Nanobody mutants against an Azospirillum toxin

The target was a toxin from Azospirillum, possibly just one domain of it: MHCWDDAKNEANRAKHGIDFAAAVLVFEALTVEFEVADSLARYGEVRLNAFGTIADRLFLCVYTPRCGWRHIISLRRASKKEVQLYG

The starting nanobody, numbered sequentially along its chain, was: QVQLQESGGGLVQPGGSLRLSCAASGSSIDSNVNGWYRQVPGKERELVATIASSGSTSFADSARGRFTISRGNAKNTVYLQMNNLKPEDTAVYYCWSLDTDSGLTATWGQGTQVTVSS

A model of the two together, with the target as the first chain:
Amino acid sequence: MHCWDDAKNEANRAKHGIDFAAAVLVFEALTVEFEVADSLARYGEVRLNAFGTIADRLFLCVYTPRCGWRHIISLRRASKKEVQLYG
Amino acid sequence: QVQLQESGGGLVQPGGSLRLSCAASGSSIDSNVNGWYRQVPGKERELVATIASSGSTSFADSARGRFTISRGNAKNTVYLQMNNLKPEDTAVYYCWSLDTDSGLTATWGQGTQVTVSS
Repeated sequence: MHCWDDAKNEANRAKHGIDFAAAVLVFEALTVEFEVADSLARYGEVRLNAFGTIADRLFLCVYTPRCGWRHIISLRRASKKEVQLYG
Repeated sequence: QVQLQESGGGLVQPGGSLRLSCAASGSSIDSNVNGWYRQVPGKERELVATIASSGSTSFADSARGRFTISRGNAKNTVYLQMNNLKPEDTAVYYCWSLDTDSGLTATWGQGTQVTVSS
């Protein structure tokens, strides 16, 4: 149920040290999920924020749903502010 | 460092079966999350199946009911049993291992080709 652009995954690994393959763990321990504000107008597609816990640390996966698949856009550790709001 | 080597790919007729193997060396993957992804050239890499360290499994909708994932008795090996294969299953299949204790770094195999054609 997960797919991604390999170039985006390489960029995510370079920027955050996290491979998109780890997104499966976010969804296994999902805490909260909600739409990215105005994503359709801003990006031409609906995007979702998915927060989930991996080894007691909160992570954010941003994705767009595509015909029963999750197209992964980014995956990173949640910021301190995000932990306060959603952790 | 873990190194992963896939095997078991090949040419098979529709309705046939294949068993892919992923052998790990360098370190144990028995406590990792492991899985299989596939990619058709020019398309995005897609999840097929995962197996957690607990033994719990998950599958993409396209694989559910036809594929199984398991760990080998000899340890450090993960298998993907693929049954009732269809032309749309044609892809390069990659073994993958994720160490959740080391900052979610992933290791990928080099891939094995599966071709389903009459």

All structures and binding outcomes here came from a model, and none was measured.

We began with L104D, in the binder's CDR3, and computed binding went down. Neither the starting design nor this mutant could be placed reliably on the toxin, so no contacts explained the cost of trading a hydrophobic side chain for a charge. The starting design stayed as the parent.

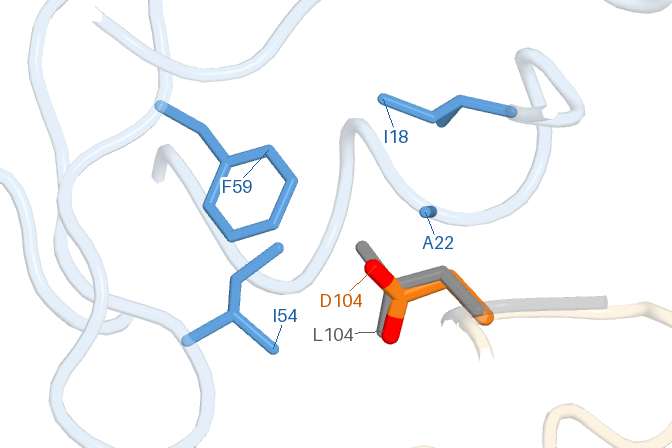
L104D near target Ile18, Ala22, Ile54 and Phe59, with the old side chain gray, the new one orange and target residues blue. Dashes in these pictures mark polar contacts in a single prediction; a bond that most other predictions lack is treated as absent in the text.

Next door, T105S left computed binding about level. Serine kept the hydroxyl and dropped a methyl group, and the binder's placement remained uncertain. Thr105 stayed.

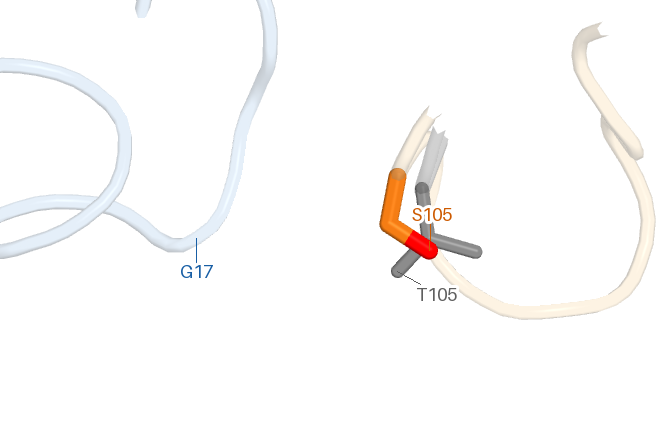
T105S beside target Gly17.

F59L in CDR2, together with T100P in CDR3, was computed to be favorable. A defined complex now appeared, with binder Leu59 grazing target Met1, and binder Pro100 lightly meeting target Leu25 and Ile54. Such faint contacts explained little. Proline may have helped by restricting the loop's backbone, but neither mutation was tested alone. This mutant became the parent.

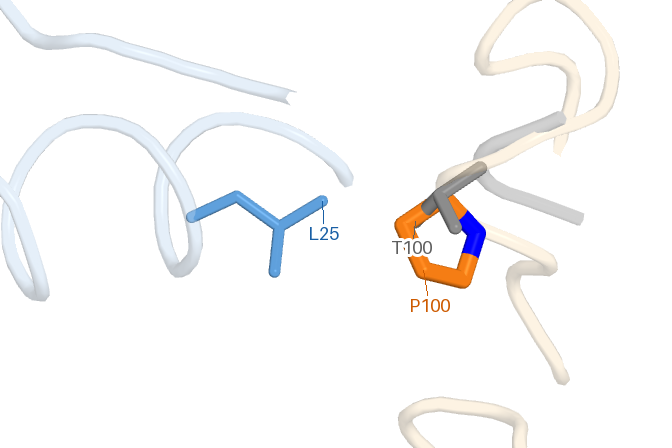
T100P beside target Leu25.

With L98E and L104R, computed binding fell sharply. In the parent, binder Leu98 lay against the target's helical Ala22 and Leu25. Binder Leu104 nestled among target Ile18, Ala22, Ile54 and Phe59, with a backbone-to-backbone hydrogen bond to target Asp19. The mutant had no dependable placement, probably because this nonpolar patch could not repay the cost of stripping water from a charge. We kept the leucines.

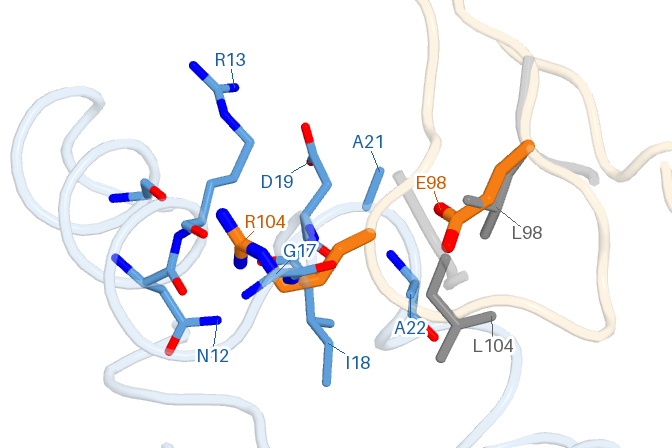
L98E and L104R laid onto the parent's pose, near target residues including Ile18, Asp19, Ala21 and Ala22.

G103D raised computed binding. Binder Gly103 had only brushed target Gly17, and the aspartate brushed Gly17 and Ile18. More telling, the backbone of binder Ser102 gained a hydrogen bond to target Arg57, suggesting that replacing the flexible glycine had settled the loop. Asp103 joined the parent.

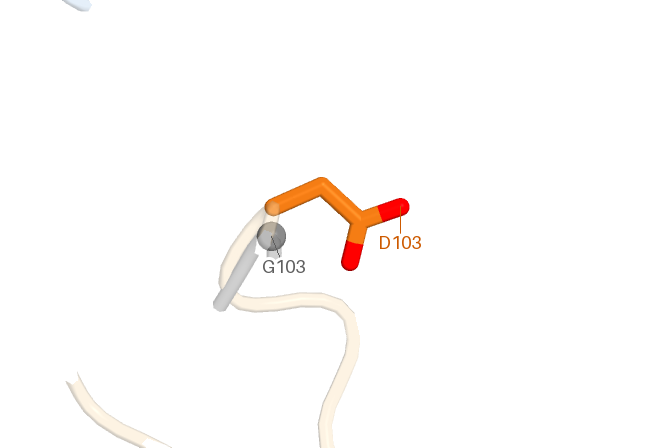
G103D, with no target residue close enough to draw.

The pair P100M and L104I was computed to be strongly unfavorable. Binder Pro100 had made a backbone hydrogen bond to target Arg57, and binder Leu104 had rested against target Ala22, Ile54 and Phe59, but the mutant could not be positioned with confidence. Both new residues were hydrophobic, so shape seemed the likelier issue: methionine lacks proline's ring, and isoleucine branches closer to the backbone than leucine. Either could have been responsible, and neither was kept.

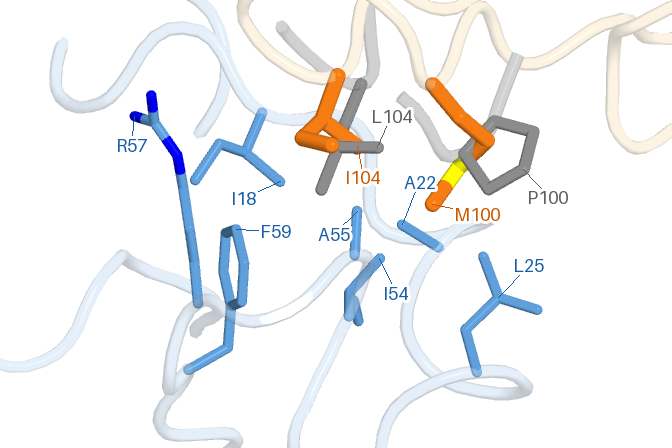
P100M and L104I near target Ala22, Ile54, Arg57 and Phe59.

Computed binding also dropped steeply with S58K and L98Q. Binder Ser58, in CDR2, had just reached target Met1, while binder Leu98 had covered target Ala22. The complex became uncertain. A polar amide was plausibly a poor partner for that alanine, although the lysine may have contributed. The parent stood.

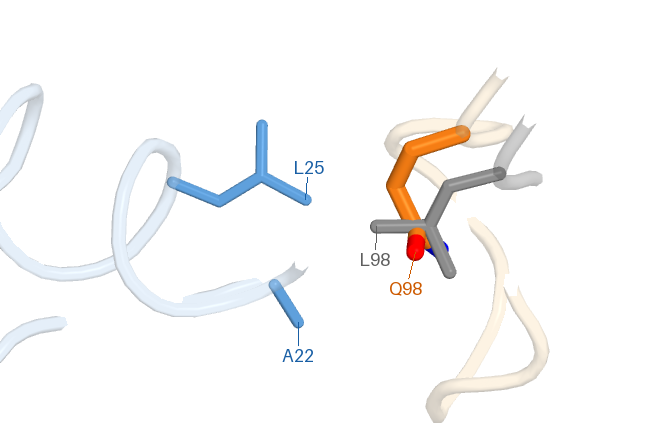
L98Q near target Ala22 and Leu25.

L98F with D101F was computed to be unfavorable. Binder Phe98 spread over target Ala21, Ala22 and Leu25, and binder Phe101 leaned on target Ala55, where the aspartate had only skimmed Ala55 and Arg57. However, binder Ser102 lost its bond to target Arg57, and binder Arg45 shifted its packing from target Trp4 to Asp6. The rings may have gained surface at the expense of the surrounding fit, and we dropped them.

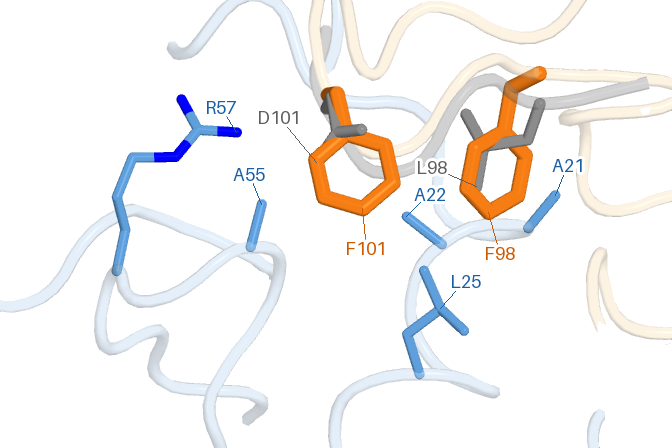
L98F and D101F near target Ala21, Ala22, Leu25, Ala55 and Arg57.

For P100L with S102R, computed binding went down. Both original residues had bonded through their backbones to target Arg57. Now binder Leu100 merely grazed target Leu25, Ile54 and Ala55, and binder Arg102 found no lasting partner. Binder Thr105 gained contact with target Gly17, but the framework suffered: Glu44 lost its salt bridge to target Arg66, Arg45 its backbone pairing with target Trp4, and Leu47 its packing against target His2. A disturbed loop seemed to have shifted the whole binder, so the parent was retained.

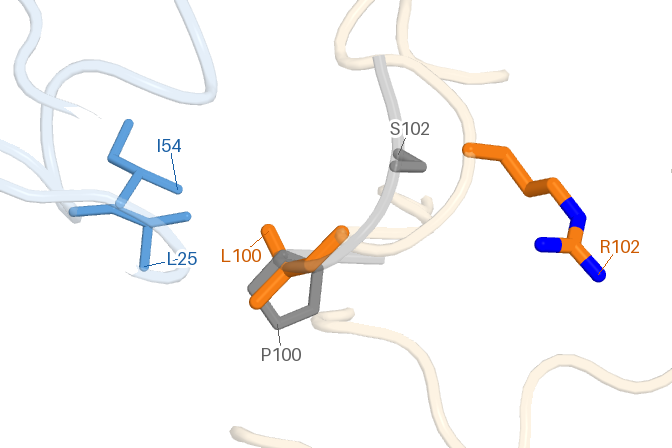
P100L and S102R near target Leu25 and Ile54.

W96S, at the base of CDR3, was computed to be strongly favorable. Binder Trp96 had pressed against target Ala21, whereas the serine made no steady contact at all. Instead, the binder's framework Tyr37 reached Ala21, and the backbone of binder Ala106 gained a hydrogen bond to target Arg13. The tryptophan had probably acted as a wedge, holding its neighbors off the toxin, which showed how a residue could make a contact and still be in the way. This mutant became the parent.

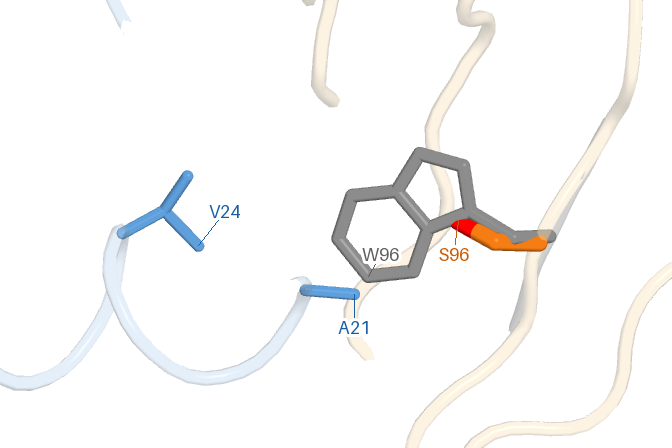
W96S near target Ala21 and Val24.

S102W lowered computed binding. The tryptophan did not engage the toxin consistently, the backbone bond from this position to target Arg57 disappeared, and binder Ala106 lost its bond to target Arg13. As with arginine earlier, a large side chain here may have upset the loop's shape. Ser102 stayed.

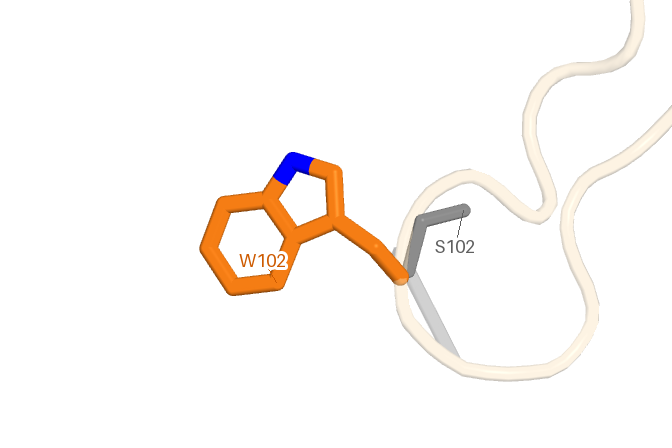
S102W, with no target residue close enough to draw.

Combining L98R with L104A sent computed binding far down. The binder's leucines had between them covered target Ala22, Leu25, Ile54 and Phe59, and without them no convincing complex formed. Arginine presumably brought charge to a greasy surface while alanine left a gap, though their effects could not be separated. Neither was carried forward.

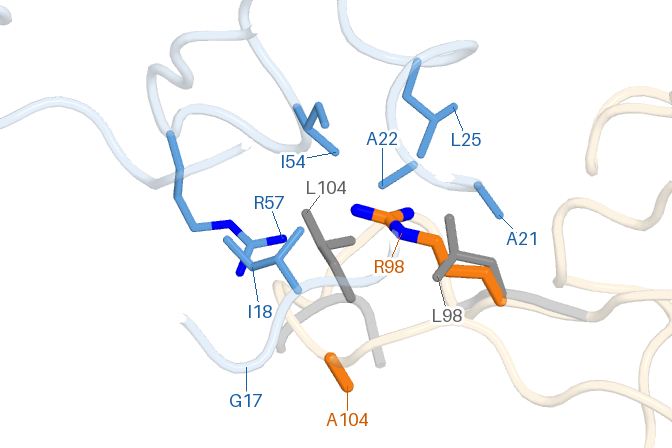
L98R and L104A laid onto the parent's pose, near target residues including Ala22, Leu25 and Ile54.

L98G on its own was computed to be strongly unfavorable. Removing the side chain that met target Ala22 and Leu25 again left the binder without a reliable position. This mutant isolated binder Leu98 as important, probably for its hydrophobic packing, though glycine may also have loosened the loop. We kept the parent.

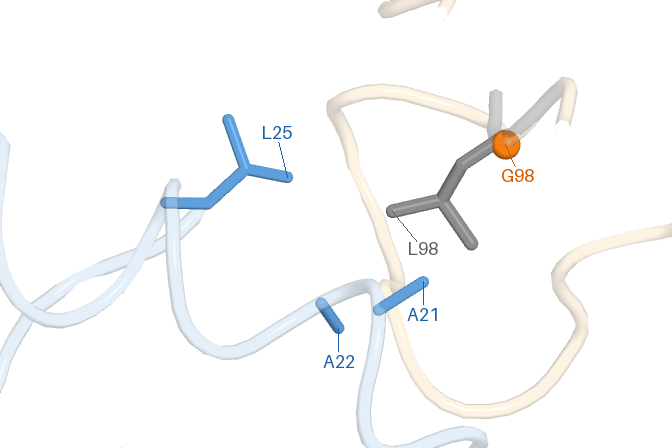
L98G laid onto the parent's pose, near target Ala21, Ala22 and Leu25.

With A106Y, computed binding declined. Binder Ala106 had sat against target Asp19 while its backbone bonded to target Arg13. The tyrosine met target Ala21 instead, and the binder adopted a different pose, suggesting that the original arrangement had no room for a ring. Ala106 remained.

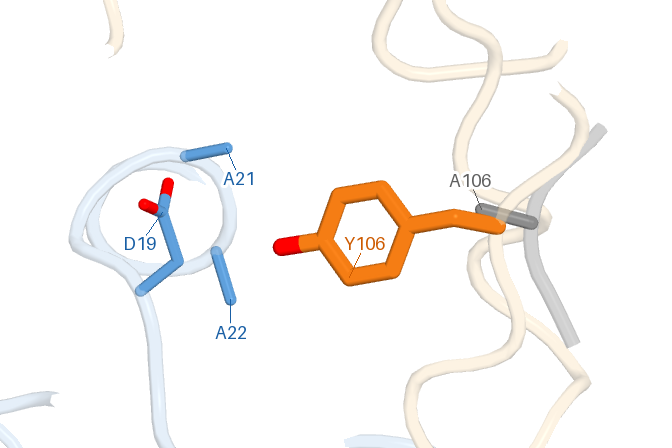
A106Y near target Asp19, Ala21 and Ala22, with the parent laid onto the mutant's pose.

D101R was computed to be roughly neutral. Binder Asp101 had skimmed target Ala55 and Arg57, and the arginine skimmed only Ala55. Elsewhere, binder Ala60 gained contact with target Trp69, while binder Tyr37 left target Ala21 and binder Ala106 lost its bond to target Arg13. The tolerance of a charge reversal suggested that attraction between Asp101 and target Arg57 mattered little. The parent was unchanged.

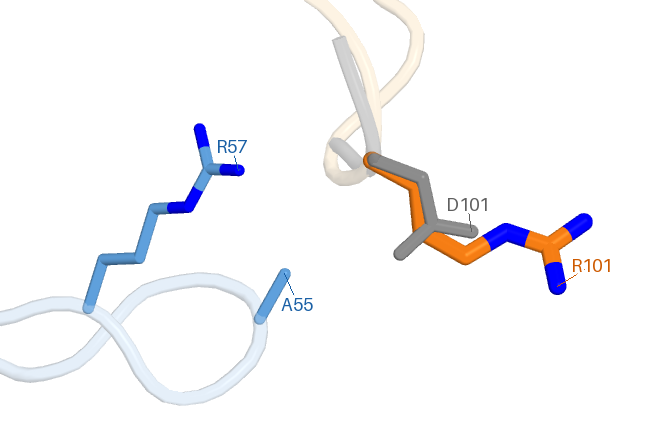
D101R near target Ala55 and Arg57.

D101T likewise made little difference to computed binding. The threonine kept the light contacts with target Ala55 and Arg57, although binder Tyr37 again slipped off target Ala21. Position 101 appeared to lie at a forgiving edge of the interface, and we kept the aspartate.

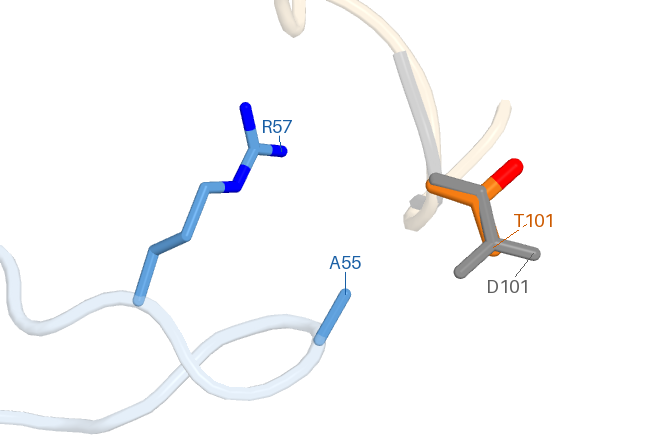
D101T near target Ala55 and Arg57.

A106N was computed to be unfavorable. The asparagine still touched target Asp19, but the backbone bond to target Arg13 was gone. Binder Leu104 lost its backbone pairing with target Asp19, binder Tyr37 left target Ala21, and binder Pro100 took over from binder Val33 against target Leu25. Like tyrosine, asparagine seemed too large for this close approach, so the parent stood.

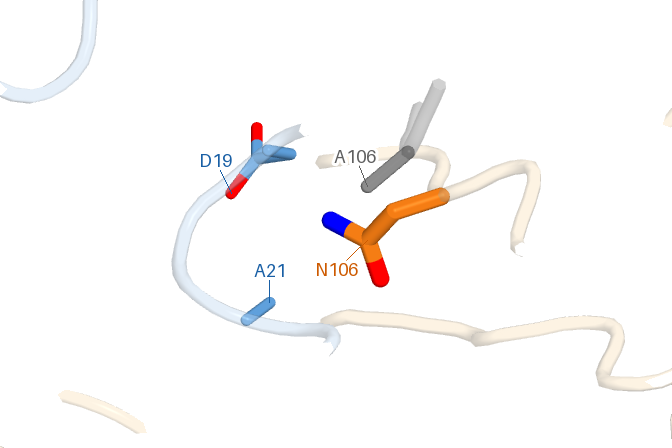
A106N near target Asp19 and Ala21.

The best design overall therefore carried F59L, W96S, T100P and G103D. Its predicted binding was far better than that of the start, and its interface was modelled with confidence.

Its sequence was: QVQLQESGGGLVQPGGSLRLSCAASGSSIDSNVNGWYRQVPGKERELVATIASSGSTSLADSARGRFTISRGNAKNTVYLQMNNLKPEDTAVYYCSSLDPDSDLTATWGQGTQVTVSS

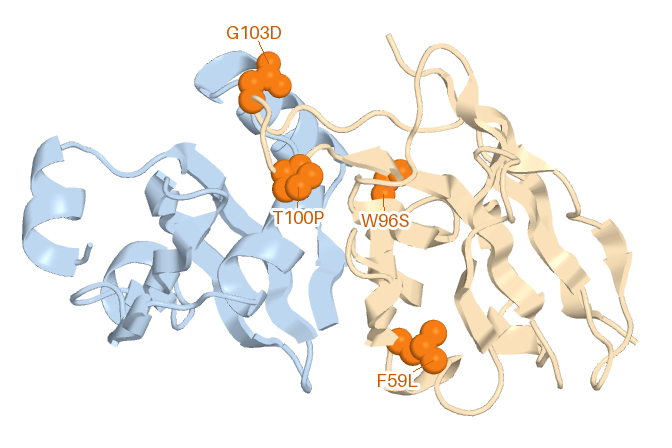
The whole final complex, with the target pale blue, the binder pale orange and the side chains that differ from the start as orange spheres.

So what did this toxin want from a binder? The predictions favored leucines at binder positions 98 and 104, covering the nonpolar patch of target Ala22, Leu25, Ile54 and Phe59. Every mutant that replaced either fared worse, though most carried a second mutation. They also favored a CDR3 shaped for backbone hydrogen bonds, from Pro100 and Ser102 to target Arg57, from Leu104 to target Asp19, and from Ala106 to target Arg13. Aspartate was preferred to glycine at 103, and a small serine at 96 apparently let binder Tyr37 reach target Ala21.

The framework carried much of the remaining modelled interface, although its roles were not tested by mutation. Binder Arg45 and Leu47 paired their backbones with the target's strand at Trp4 and His2, binder Glu44 and Arg45 formed salt bridges with target Arg66 and Asp6 respectively, and binder Trp108 lay against target Trp4, Asp19 and Ala21.

Position 101 tolerated either charge or a small polar residue. What the predictions disfavored was charge or lost hydrophobic bulk at 98 and 104, and larger side chains at 96, 102 and 106.